The binder covered a patch on a PIN domain-containing protein from Halobacteria, where helices and loops placed acidic side chains beside a small nonpolar surface. All structures and binding effects described here were computed, and none was measured.

Target sequence: MSRYTADGVAMARYLIDRLPPAVDELFERAEQGIDVIEAPTVTVSEAIWTTVNKKEIAGVTVDTTPNAVLRGLVNDGPVQIAPADEQDLAVAGSLIDHYTLHDALLIANHRVRGTEAVITKDEAFASEATVWR

Starting minibinder, 88 residues: MSAAERRRRRFRRVVRAFEKLEKKGAVEVEVDPEGLSVRLRFPDGSEEYLDSSELFRRLRKGRFVKGLSLEEAVERVAEEVREERRRR

Predicted structure:
Amino acid sequence: MSRYTADGVAMARYLIDRLPPAVDELFERAEQGIDVIEAPTVTVSEAIWTTVNKKEIAGVTVDTTPNAVLRGLVNDGPVQIAPADEQDLAVAGSLIDHYTLHDALLIANHRVRGTEAVITKDEAFASEATVWR
Amino acid sequence: MSAAERRRRRFRRVVRAFEKLEKKGAVEVEVDPEGLSVRLRFPDGSEEYLDSSELFRRLRKGRFVKGLSLEEAVERVAEEVREERRRR
């Protein structure tokens, strides 16, 4: 059983069926309970904001609500929320010179929880193990 | 609740929505509760098999791209697979 930390873009693309093949397989395995996809509250919030406010993601027009997004990711989907604690904040504090606050919190959660990789399209996370293919 | 238990619960909810569609005479639904799959049989005698992965993928499209209720999304899935078969 492998554990992964998802960013907001990955979760938004999951909902609209626009994931690259290897990431799509990870989400499918998590839905079946073979692997685990975690997300900190900051990236779940970003996924909600993006899907509700952008109206178009990866060439797809999106029509949804915040509650539908949360339910689709968590209740009816594979995402487990991994809330930040004081240790997350301490690790994030060491990262803010190099990353945005949101990215620092994402990386901190990944490190503190010891997940195998961050599911992210963003190549700026070169110091972390990442998955996007 | 485990991811597997959530998947079974989601599947049962989807099956109930298909059963409502079946009662309207649009489709006949055969359920495999162990394999989490459905077979849809249409009035023209054609049928389509959907495992839970493909079923949930199609439902997300209805729910999040088209803004549909679960019942509307299930009806859309039936129409989608029927239309795709006609094109084959």

The binder's first helix faced the target's E28, E31, Q32 and D76 with arginines. Its second helix met target D17, D24, E28 and E31 with polar side chains, and L15, I16 and V60 with nonpolar ones. A script chose the mutations, applying each set to the working design, the best found so far. Mutated positions always belong to the binder.

## Variant 1

With R57->Q and K66->R, computed binding went down sharply. R57 had formed salt bridges with target D17 and D24, while K66 only grazed target D63. No reliable pose emerged, so the new contacts were unknown, but neutral glutamine could not have kept those charge pairs.

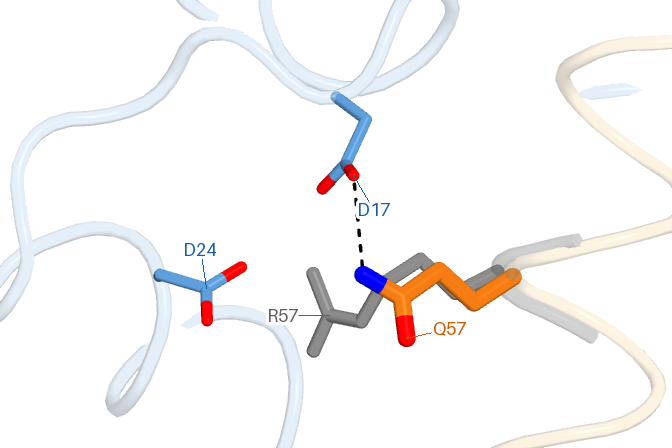
R57->Q near target D17 and D24, with the old side chain gray, the new one orange and target residues blue. The close-ups each come from a single predicted structure, whose polar contacts are dashed; the text follows the consensus of the predictions, so the two can differ.

## Variant 2

R6->N, R60->I, R63->N and F64->I together scored far below the working design. R60 had hydrogen-bonded to target Y14, packed against Y14 and L15, and paired with E31. F64 had rested on target L15, A68 and G72. Isoleucine offered neither charge nor a broad ring, though four changes and an uncertain pose left the cause open.

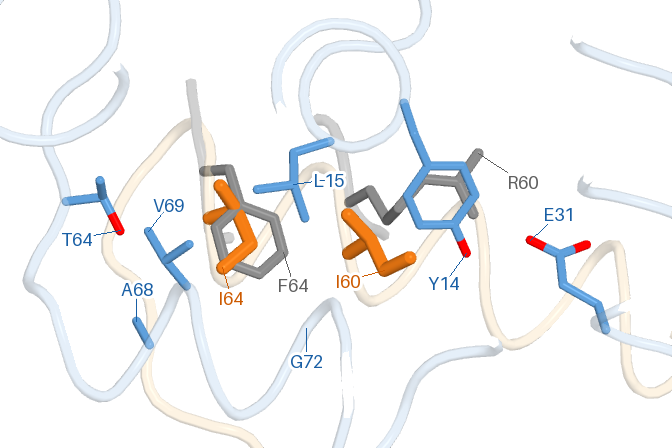
F64->I and R60->I beside target Y14, L15, E31, A68 and G72.

## Variant 3

Combining R6->V with V65->N was predicted to be very harmful. V65 had packed against target I16 and V60, nonpolar neighbours that probably suited an amide poorly. R6 had only brushed the target around V74 to Q80. The variant could not be placed with confidence.

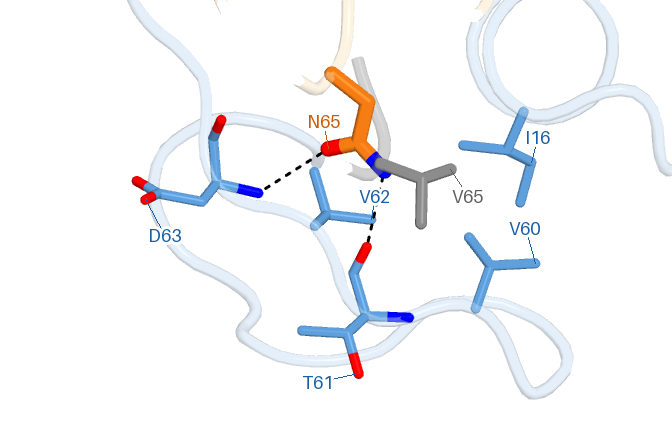
V65->N beside target I16, V60 and D63.

## Variant 4

R6->I and V65->D sent computed binding far down, leaving no dependable pose. Aspartate brought a charge where valine had met target I16 and V60. Stripping water from a carboxylate is costly, which may have contributed, but R6 was also gone.

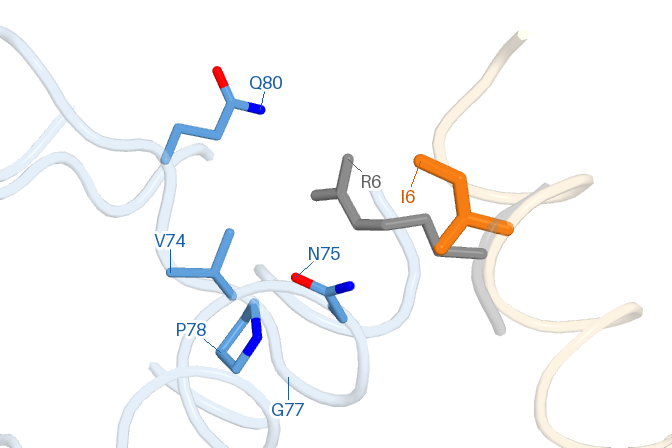
R6->I near target V74, N75, G77, P78 and Q80, with the variant overlaid on the earlier pose.

## Variant 5

The pair R60->Q and R63->K scored far below the working design, with its placement unresolved. The lysine kept the charge at a position that had hardly met the target. Glutamine gave up R60's reach and its salt bridge to target E31, the likelier loss.

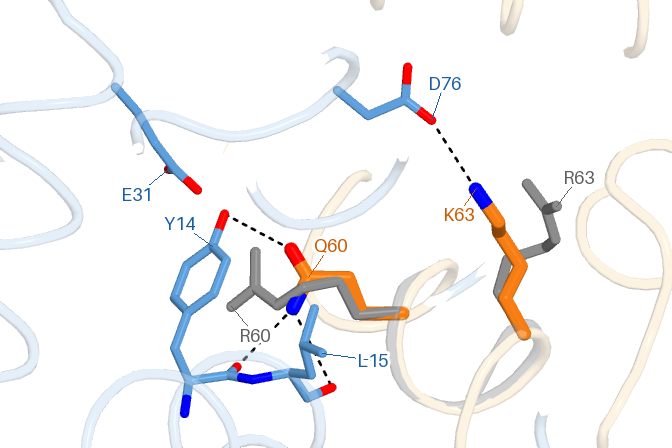
R60->Q and R63->K with target Y14, L15, E31 and D76.

## Variant 6

Computed binding fell steeply with R57->Y and K66->R. Like glutamine, tyrosine could donate a hydrogen bond but could not balance the charges of target D17 and D24. The pose was again uncertain, and the shared K66->R could not be ruled out as a cause.

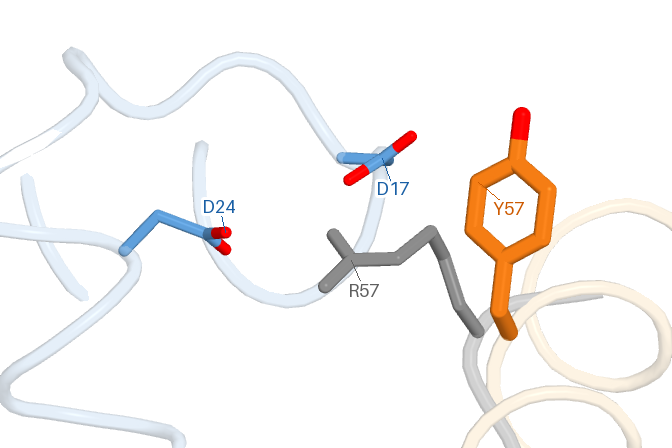
R57->Y beside target D17 and D24.

## Variant 7

R10->F, R57->Y, R60->L and K66->L were predicted to be strongly harmful as a set. They removed four positive charges facing an acidic surface, including the partners of target D17 and D24 and one partner of E31. No credible complex formed, plausibly because nonpolar packing could not replace those attractions.

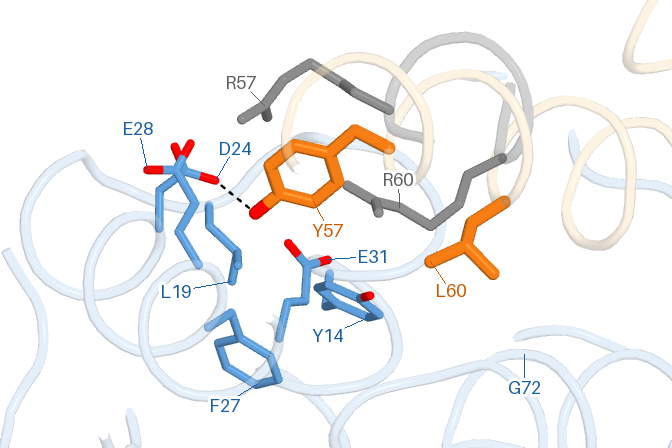
R60->L and R57->Y among target Y14, D24, F27, E28 and E31.

## Variant 8

A variant carrying F56->Y and F64->L scored far below the working design and had no clear pose. F56 had only skimmed target E31. Leucine could still have made F64's backbone hydrogen bond to target D63, but, like isoleucine, perhaps covered L15, A68 and G72 less well than the ring.

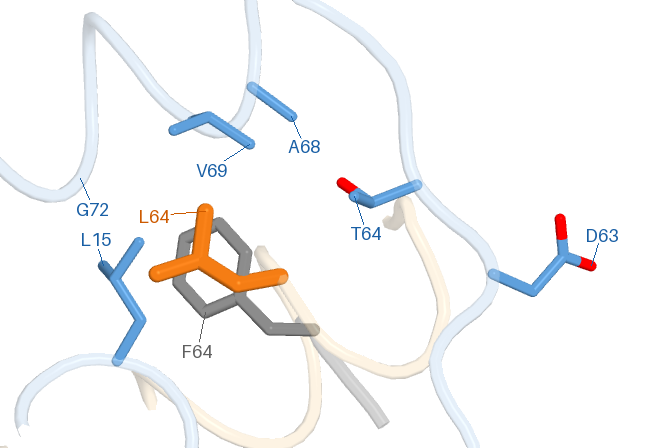
F64->L beside target L15, D63, A68 and G72.

## Variant 9

With R57->Y and G67->R, computed binding dropped heavily. The salt bridges from position 57 were again forfeited, and a bulky residue replaced a loop glycine at the fringe of target D63. Either lost charge pairing or a strained loop could have explained the unsettled pose.

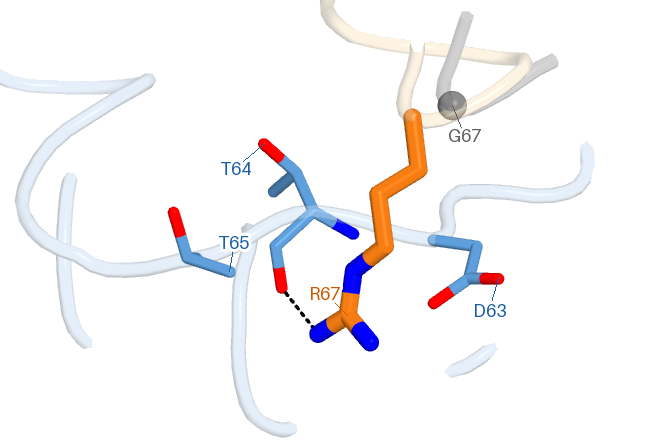
G67->R near target D63, T64 and T65.

## Variant 10

R6->M with R57->Y was predicted to do great harm, and no trustworthy pose resulted. Methionine kept much of R6's length but none of its hydrogen-bond donors. Tyrosine at 57 had now accompanied large losses in several combinations, suggesting that target D17 and D24 favored a positive partner.

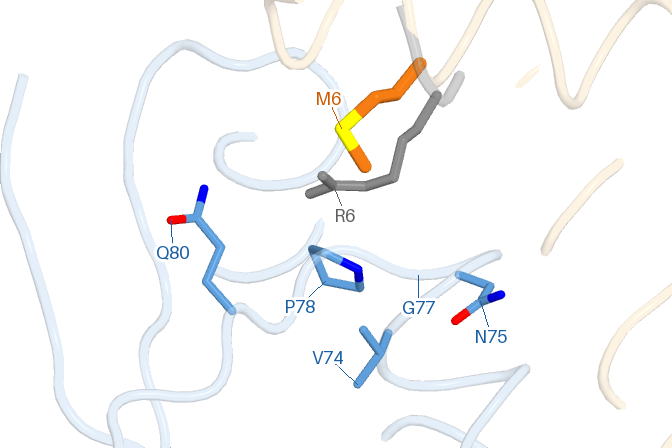
R6->M near target V74, N75, G77, P78 and Q80, with the variant overlaid on the earlier pose.

## Variant 11

S53->Y and R60->M scored far below the working design, without a convincing placement. The small S53 had hydrogen-bonded to target E28, where a ring may have been crowded. Methionine could mimic R60's packing on target Y14 and L15, but not its side-chain hydrogen bonding or its bridge to E31.

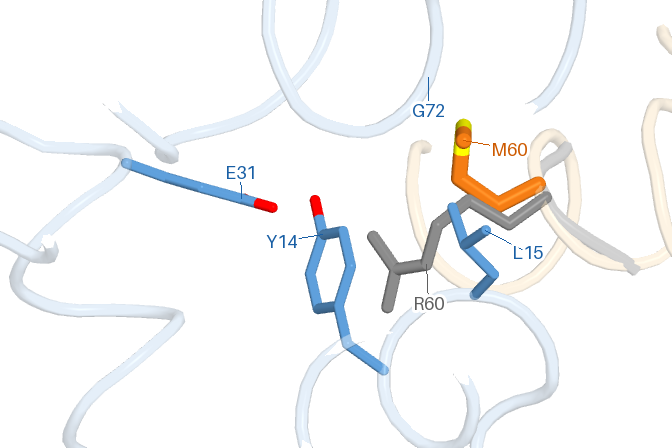
R60->M near target Y14, L15 and E31, with the variant overlaid on the earlier pose.

## Variant 12

Computed binding went far down with R6->F and V65->W. Tryptophan was largely nonpolar but possibly too big for valine's place against target I16 and V60. With the pose in doubt, its effect could not be separated from another loss of R6.

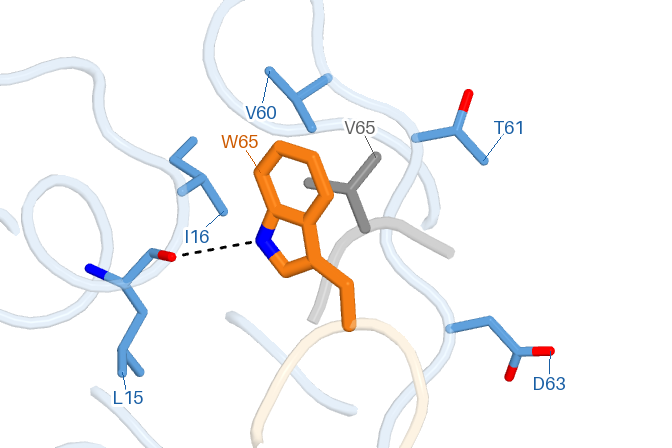
V65->W beside target L15, I16, V60 and D63.

## Variant 13

S53->K and R57->N were predicted to be harmful. Lysine might have paired with target E28 in place of serine's hydrogen bond, but short, neutral asparagine could not bridge to D17 and D24. No firm pose emerged, and the starting sequence remained the working design.

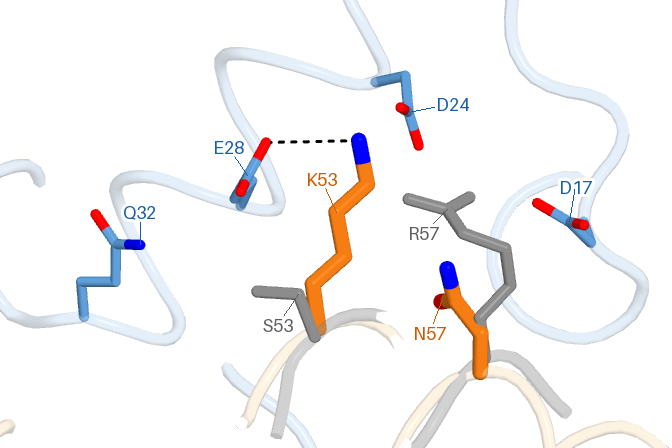
S53->K and R57->N with target D17, D24, E28 and Q32.

## Variant 14

With R7->M and V65->I, computed binding went up, and both were carried forward. R7 had formed salt bridges with target E28 and E31. Methionine gave these up, kept the packing on E31 and Q32, and added G33 and P78. I65 touched target I16 but no longer V60.

The pose shifted, bringing binder L36 against target Q32, while R57 lost target D24 and F64 lost G72. Broader packing may have outweighed the lost salt bridges, although neither mutation was tested alone.

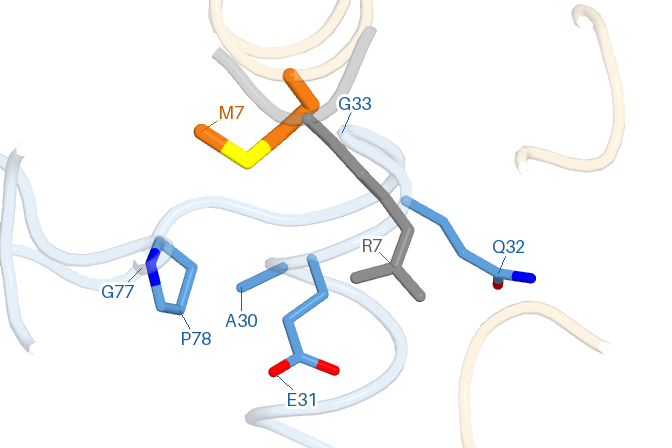
R7->M near target E31, Q32, G33 and P78, with the old binder overlaid on the new pose.

## Variant 15

R10->Y and K61->R scored far above the working design, and both were kept. R10 had hydrogen-bonded to the backbone of target E31 and D76 and packed on D76 and G77; tyrosine retained only the packing on D76. K61 had made no lasting contact, whereas R61 formed a salt bridge with target D17.

The binder moved again. Its A3 settled on target P78 and R6 hydrogen-bonded to the backbone of V74 and V79, while M7 left Q32 and G33. The added bridge and this new grip plausibly both contributed.

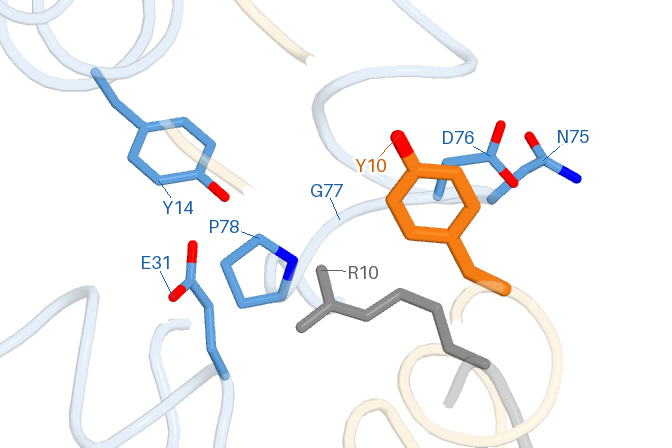
R10->Y near target E31, N75, D76 and G77.

## Variant 16

A17->E, G35->R, F42->L and S69->D were predicted to be helpful together, and all were retained. None of these positions touched the target steadily, before or after. Binder R6 gained hydrogen bonds to the backbone of target G77 and P78, but the contacts did not explain how the mutations led to the gain.

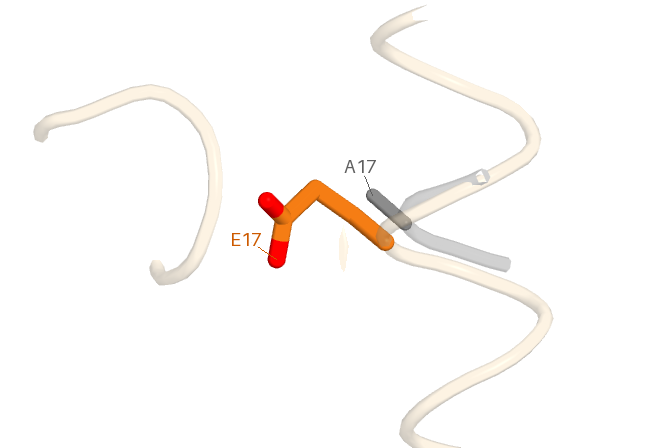
A17->E, with no target residue close enough to be drawn.

## What the predictions favored

Variant 16 was the best overall, scoring far above the start with a confidently modelled interface.

Final sequence: MSAAERMRRYFRRVVREFEKLEKKGAVEVEVDPERLSVRLRLPDGSEEYLDSSELFRRLRRGRFIKGLDLEEAVERVAEEVREERRRR

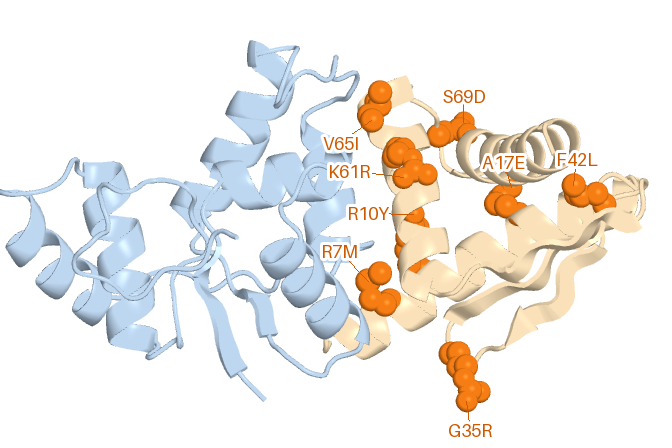
The final complex, with the target pale blue, the binder pale orange and side chains that differ from the start as orange spheres.

The predictions favored arginines facing the target's acids. In the final model, binder R57 paired with D17, D24 and E28, R61 with D17, and R13 and R63 with D76. Binder R60 bridged to E31 while holding Y14 and L15. R6, initially marginal, hydrogen-bonded to Q80 and the backbone of V74, G77, P78 and V79.

Packing completed the interface. The target's L15, A68 and G72 took the ring of F64, I16 and V60 took the compact, nonpolar I65, and E28 took the small S53. Positive charge was not needed everywhere: binder M7 lay on E31, D76 and G77, and Y10 on D76.

Mutations always came in groups, so single-position advice remained an inference. The predictions argued against replacing R6, R57 or R60 with neutral residues, trading F64 for an aliphatic side chain, enlarging S53, or making position 65 polar, charged or very bulky.